Nanobody mutants against a KTSC domain-containing protein

Target, a KTSC domain-containing protein: MKLINAEENLTAEVTLNGQLLTVRTLLADGGELTGWNYDYAAEGFDPEYAAEAYAYEITRYERAGYAKV

Starting nanobody binder, numbered sequentially along the chain: QVQLVESGGALVQPGGSLRLSCAASGFTSSRIVVRWYRQAPGKEREWVAAIVVDVGWTTYEDSVKGRFTISRDDARNTVYLQMNSLKPEDTAVYYCAAYPFPPRPPPNLKPPKLHWGQGTQVTVSS

Modelled complex:
């Protein structure tokens, strides 16, 4: 999922690959401002938890002024 | 002490509707996830739907999409499962389960303990 904050000129990339959640905030030039990942499978979480975490991150960005593209 | 109580299970005809309730108490905040599960006779318990309560995000298992809707009350103490267009294959004991949800995983995050209700029987039969 890619989200854009046009006012701040920032991009968010939030991906769930299996149970690996990756969250990145990118500058206009593509440089990474912040980023982290977490593999819920490696820690014994169920797949539903990973999906709930993914959706929560999307919602957090939307509340911060990002819009899905 | 955390407690979850389901209610609303009944016998209905195919095509009918039911609304289940999950009353939650003993949580310290609305930062929780509530899930609905169901278990048919002789089958494993299966996930049905979930709500992230403080933000209102919902998700559904494919076979119930468009028929079931999960919602919450204004006080965020009760979660509902509206079940429409019920089919015989929806026959099961329905459980709600809940757990506290951190906004970002800290290092060494462990799987949360699910708190379970007692279950409510839904039977769809002609």
């Amino acid at each position: 999922m890619k989200l854009i904050n046009a006012e701040e000129n920032l991009t968010a990339e939030v991906t769930l690959n299996g149970q690996l959640l990756t969250v990145r905030t990118l500058l206009a030039d593509g440089g990474e401002l912040t980023g982290w990942n977490y593999d819920y499978a490696a820690e014994g979480f169920d797949p539903e938890y990973a999906a709930e975490a993914y959706a929560y991150e999307i919602t957090r960005y939307e509340r911060a002024g990002y819009a899905k593209v | 002490q955390v407690q979850l109580v389901e209610s609303g299970g009944a016998l209905v005809q195919p095509g009918g509707s039911l609304r289940l309730s999950c009353a939650a108490s003993g949580f310290t905040s609305s930062r929780i996830v509530v899930r609905w599960y169901r278990q048919a006779p002789g089958k494993e318990r299966e996930w049905v739907a979930a709500i992230v309560v403080d933000v209102g995000w919902t998700t559904y298992e494919d076979s119930v999409k468009g028929r079931f809707t999960i919602s919450r009350d204004d006080a965020r103490n009760t979660v509902y499962l509206q079940m429409n267009s019920l089919k015989p294959e929806d026959t099961a004991v329905y459980y709600c389960a809940a757990y506290p949800f951190p906004p970002r995983p800290p290092p060494n995050l462990k799987p949360p303990k699910l708190h379970w209700g007692q279950g409510t029987q839904v039977t769809v039969s002609s």

Every structure and binding effect here comes from a prediction model, so each is presumably a reasonable guess and none is a measurement.

Would V52I tighten or loosen the grip on the target?

Prediction: Neither, likely. Binder Val52, in CDR2, rests against target Glu52, and the longer isoleucine also reaches target Tyr56. Elsewhere, target Glu43 gains a salt bridge with binder Lys110 and a contact with binder Pro111. These additions bring no clear advantage, so the starting design remains the incumbent, the best design so far and the parent of the next mutant.

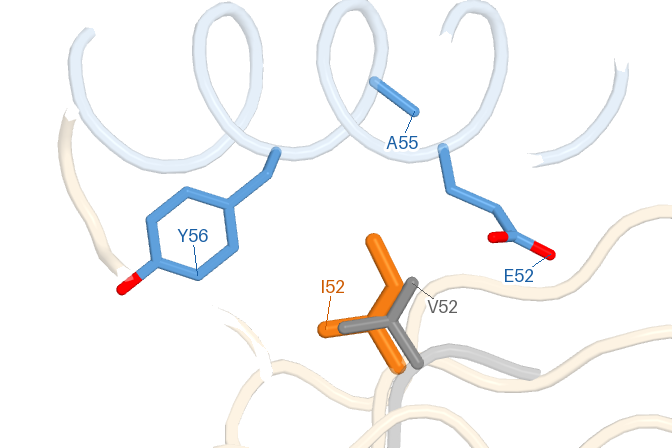
V52I near target Glu52, Ala55 and Tyr56, with the old side chain gray, the new one orange and target residues blue. These views use one predicted model apiece and draw its polar contacts as dashes; the text counts only contacts that most of the models share.

V55E+P111R: keep or toss, binding-wise?

Prediction: Toss; modelled binding worsens. In the incumbent, Val55 lies against target Thr59, and Pro111 in CDR3 against target Gly44 and Phe45. The mutant cannot be placed reliably on the target. Putting charges at these nonpolar binder positions may be the cause, but neither change can be blamed alone.

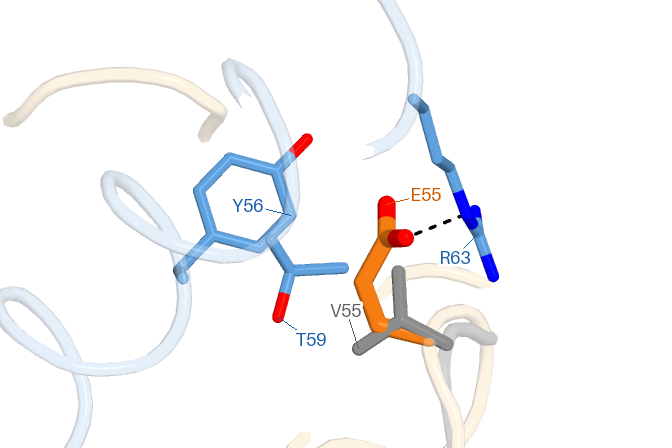
V55E with target Tyr56, Thr59 and Arg63.

Is the V55P mutant worth synthesizing if the goal is tighter binding?

Prediction: Probably not; computed binding looks unchanged. Proline touches target Thr59 as valine does, suggesting that either compact nonpolar residue can supply this contact. The incumbent stays.

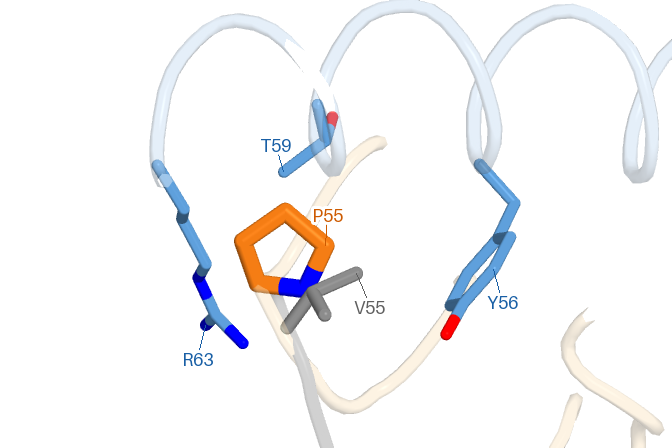
V55P beside target Tyr56, Thr59 and Arg63.

Would R35S tighten or loosen the grip?

Prediction: Loosen it, by a large computed margin. Binder Arg35, in CDR1, forms salt bridges with target Asp46 and Glu52. Serine is short and neutral, and the mutant has no dependable bound arrangement. The charge pairing probably anchors the binder, and Arg35 is retained.

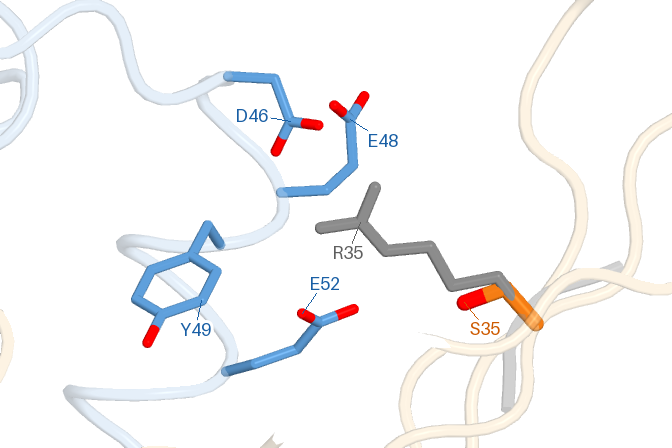
R35S laid onto the earlier design's pose, with target Asp46, Glu48, Tyr49 and Glu52.

W57A: keep or toss, binding-wise?

Prediction: Keep; modelled binding improves. Binder Trp57, in CDR2, covers target Ala51, Glu52 and Ala55, whereas alanine sits against target Ala55 and Thr59. Binder Arg35 and Ala50 now press against target Glu52, and binder Thr59 meets target Ala51. Removing the bulky ring plausibly lets the surrounding surface settle onto the target helix. This mutant becomes the incumbent.

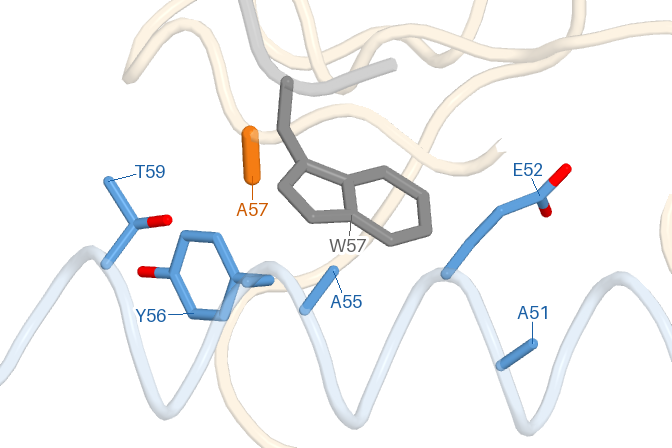
W57A with target Ala51, Glu52, Ala55, Tyr56 and Thr59.

Is R31N+V55I worth synthesizing for tighter binding?

Prediction: Yes, likely worth it, as computed binding improves. In the incumbent, Arg31 of CDR1 only grazes target Tyr56, and asparagine makes no lasting contact. Binder Val55 by now touches target Tyr56, Thr59 and Arg63, with a backbone hydrogen bond to Arg63. Isoleucine preserves all this and extends to target Arg60. Target Glu52 also trades packing with binder Arg35 for packing with binder Phe101.

The extra nonpolar surface of Ile55 may help, but the changes arrive together and share the credit. Both are carried forward.

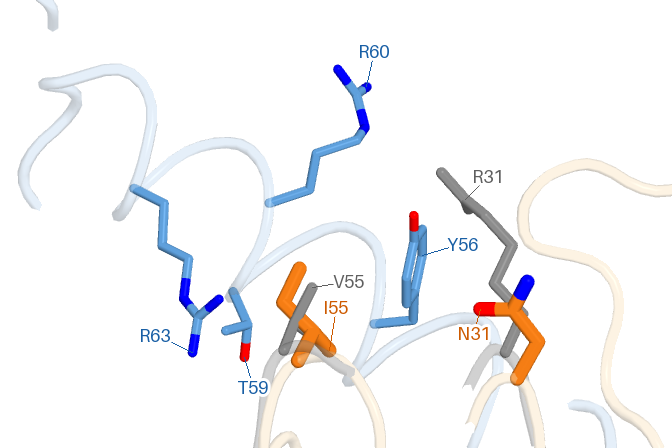
R31N+V55I with target Tyr56, Thr59, Arg60 and Arg63.

Would R35E tighten or loosen the hold on the target?

Prediction: Loosen it greatly, in the model. Glutamate puts a negative charge where binder Arg35 pairs with the acidic target residues Asp46 and Glu52, and no trustworthy pose emerges. Repulsion may contribute, though the serine result suggests that losing arginine is damaging enough. The incumbent stands.

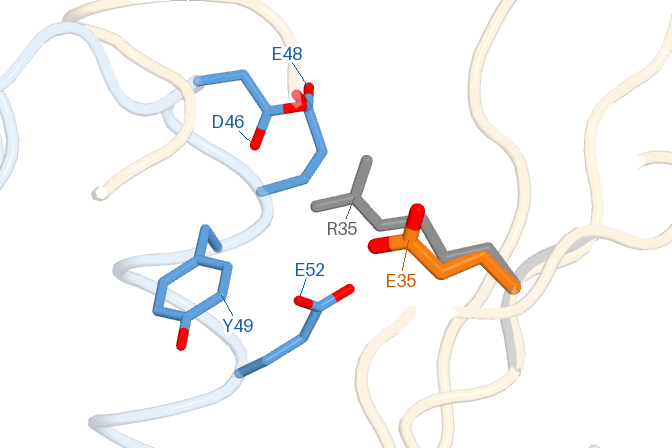
R35E laid onto the earlier design's pose, with target Asp46, Glu48, Tyr49 and Glu52.

V33H+A57I: keep or toss?

Prediction: Toss; expected binding is far worse. Binder Val33, in CDR1, touches target Glu52, while binder Ala57 fits against target Ala55 and Thr59. Both replacements are larger and could crowd the helix. The mutant's placement is too uncertain to show new contacts, and this pair alone cannot tell which change matters.

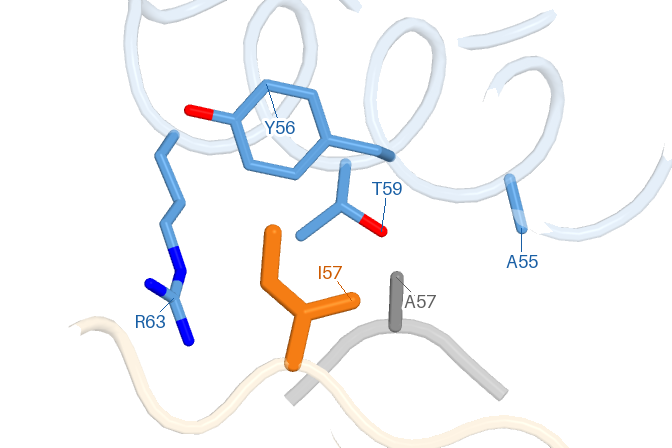
A57I with target Ala55, Tyr56, Thr59 and Arg63.

Is A57Y+P111H worth making if the goal is tighter binding?

Prediction: No, it is expected to bind far worse. Binder Tyr57 keeps alanine's contact with target Ala55 but loses target Thr59. Binder His111 keeps proline's contact with target Phe45 but loses target Gly44. Binder Ala50, Val52 and Ile55 also part from target Glu52, Tyr56 and Arg60, respectively.

A new salt bridge from binder Asp54 to target Arg63 and a contact from binder Ile55 to target Ala55 do not compensate. CDR2 seems to sit differently, though neither change is isolated. Both are dropped.

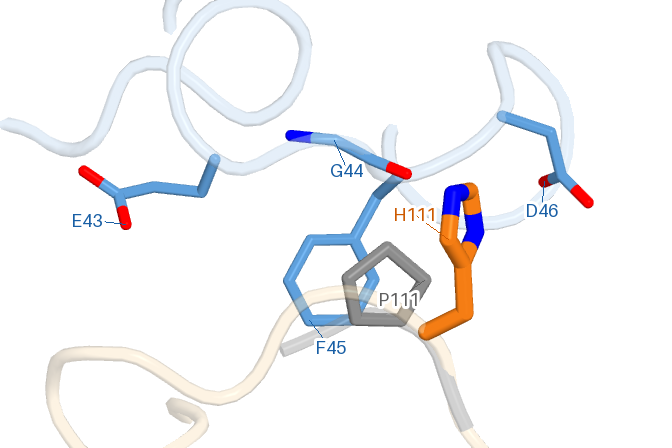
P111H with target Glu43, Gly44, Phe45 and Asp46.

Would P112F tighten or loosen the grip?

Prediction: Neither, likely. Binder Pro112, in CDR3, nestles against target Phe45 and Tyr49, while phenylalanine finds no stable partner. Binder Leu109 loses those same rings, and binder Pro105 leaves target Trp36. In exchange, binder Pro102 and Pro103 gain backbone hydrogen bonds to target Tyr49 and Tyr40, respectively, and binder Arg35 meets target Glu48. Gains and losses may cancel, and the incumbent stays.

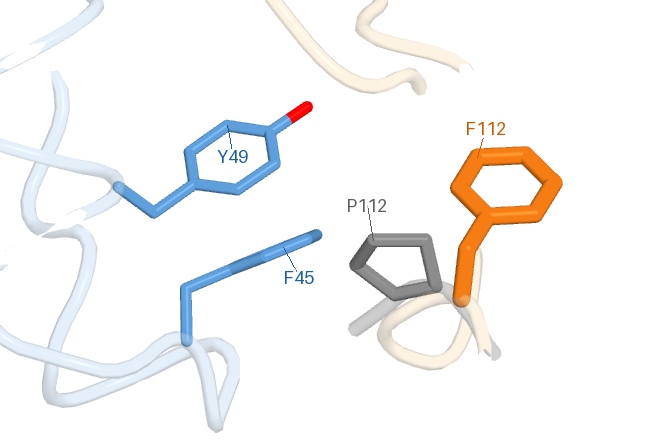
P112F beside target Phe45 and Tyr49.

A57V: keep or toss, binding-wise?

Prediction: Toss; computed binding worsens. Valine holds alanine's contact with target Ala55 but not with target Thr59, and binder Ile55 loses target Arg60. Binder Arg72 no longer lies near the like-charged target Arg63, but any relief is insufficient. Even a small branched side chain may prop CDR2 away from the helix.

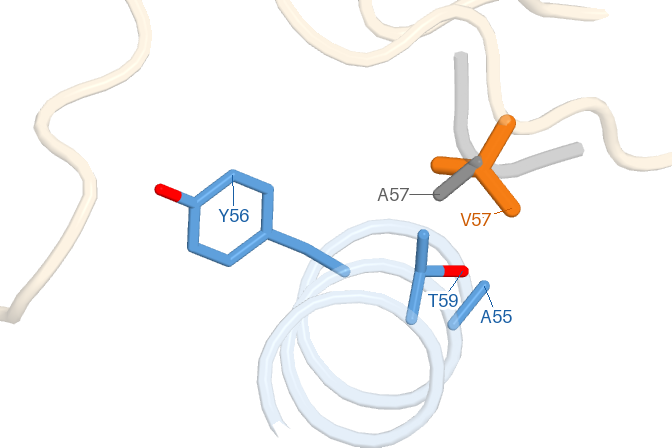
A57V with target Ala55, Tyr56 and Thr59.

Is A57I alone worth synthesizing for tighter binding?

Prediction: No, its modelled binding is far worse. Isoleucine touches target Ala55 and Thr59 just as alanine does, so its own contacts do not explain the drop. Binder Ile55 loses target Arg60, binder Arg104 loses target Trp36, and binder Arg72 again separates from target Arg63. Excess bulk is the likely cause, and this change could by itself account for the V33H+A57I result. Ala57 stays.

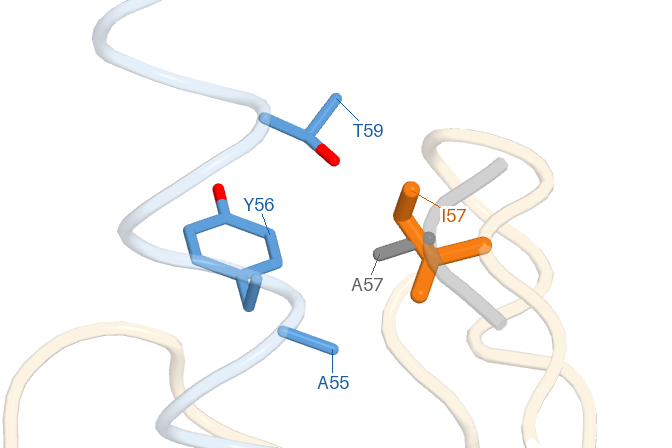
A57I with target Ala55, Tyr56 and Thr59.

Would P102I tighten or loosen the grip on the target?

Prediction: Tighten it, in the model. Binder Pro102, in CDR3, only brushes target Tyr49, whereas Ile102 makes a backbone hydrogen bond to it. Binder Pro103 and Pro105 gain backbone hydrogen bonds to target Tyr40 and Tyr38, respectively. Pro105 also exchanges target Trp36 for target Phase45, while binder Leu109 releases target Phase45 and Tyr49.

Proline restricts the backbone and lacks an amide hydrogen, so the benefit may come from freeing the loop more than from isoleucine's side chain. Unlike P112F, which gains some of the same bonds, this mutant preserves the packing of binder Pro112. It becomes the incumbent.

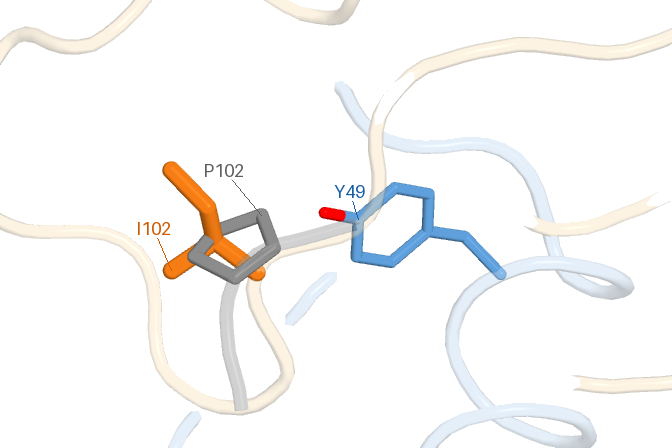
P102I beside target Tyr49.

N108D: keep or toss, binding-wise?

Prediction: Either. Binding is expected to be about the same. Binder Asn108, in CDR3, hardly reaches target Glu43, and aspartate has no persistent contact. The position is probably too peripheral for the added charge to matter. The incumbent retains Asn108.

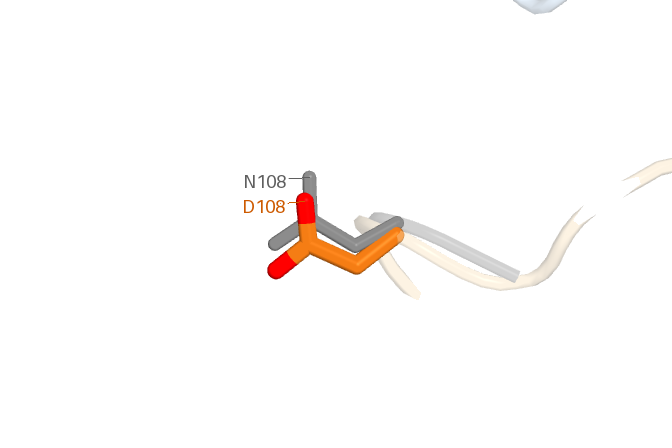
N108D, with no target residue close enough to be drawn.

Is P103Y+R104G worth synthesizing if the goal is tighter binding?

Prediction: No, it probably binds worse. Binder Tyr103 still touches target Tyr56 but lacks proline's backbone hydrogen bond to target Tyr40. Binder Arg104 lies against target Trp36, whereas glycine merely skims target Trp36 and Glu57. Binder Pro105 regains Trp36, but the backbone bonds from binder Ile102 and Pro105 disappear, as does the contact between binder Phe101 and target Glu52. Either change could disturb the loop's shape, and neither is kept.

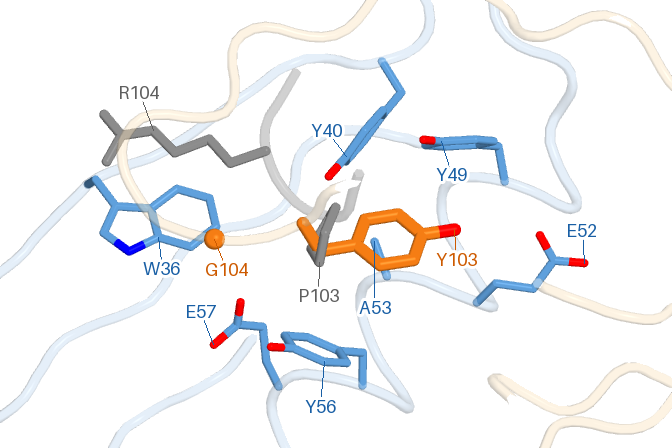
P103Y+R104G with target Trp36, Tyr40, Tyr49, Glu52, Ala53, Tyr56 and Glu57.

Would T58S+P105V tighten or loosen the grip?

Prediction: Loosen it, in the model. Binder position 58, in CDR2, makes only glancing contact with target Ala55 as either threonine or serine. Binder Val105 keeps proline's packing against target Tyr38, Phe45 and Tyr49 but loses the backbone hydrogen bond to Tyr38. That loss is a plausible cause, although neither change is tested alone. The incumbent stays.

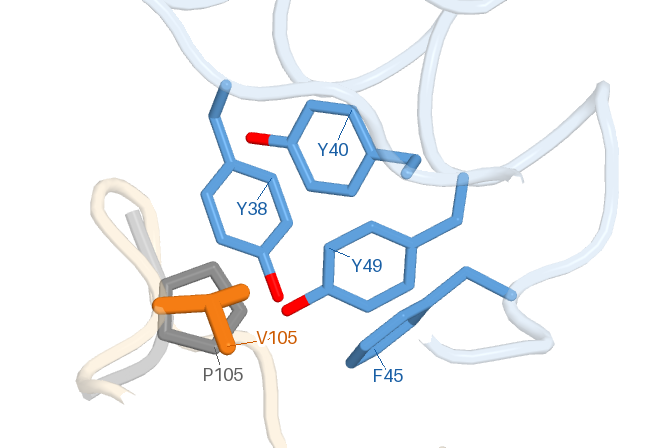
P105V with target Tyr38, Tyr40, Phe45 and Tyr49.

The best design overall carries R31N+V55I+W57A+P102I. It has a confidently modelled interface and is predicted to bind far better than the starting nanobody.

Its sequence: QVQLVESGGALVQPGGSLRLSCAASGFTSSNIVVRWYRQAPGKEREWVAAIVVDIGATTYEDSVKGRFTISRDDARNTVYLQMNSLKPEDTAVYYCAAYPFIPRPPPNLKPPKLHWGQGTQVTVSS

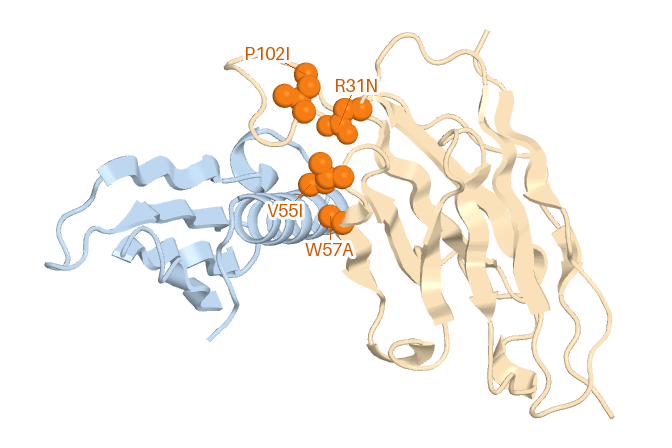
The whole final complex, with the target pale blue, the binder pale orange and the side chains that differ from the start as orange spheres.

Against this target, the predictions favor a long, positive side chain at binder position 35, where arginine pairs with target Asp46 and Glu52. Along the target helix they favor very little bulk at binder position 57, with alanine the best residue tried. A nonpolar residue suits binder position 55, where isoleucine meets target Tyr56, Thr59 and Arg63. Binder Val33, Tyr99 and Phe101 also line the helix around target Glu52, though none is tested alone.

In CDR3, the predictions favor a loop whose backbone can hydrogen-bond to target Tyr38, Tyr40 and Tyr49. The best design achieves this with isoleucine in place of proline at 102 and with prolines kept at 103 and 105, while its Arg104 rests on target Trp36 and its Pro111 and Pro112 cover target Phe45.

The changes tried at binder positions 52, 108 and 112 offer no predicted gain. The predictions argue against serine or glutamate at 35 and against branched or aromatic bulk at 57. Less certainly, because the evidence comes from paired changes, they also argue against a negative charge at 55 and against replacing binder Pro103, Arg104, Pro105 or Pro111.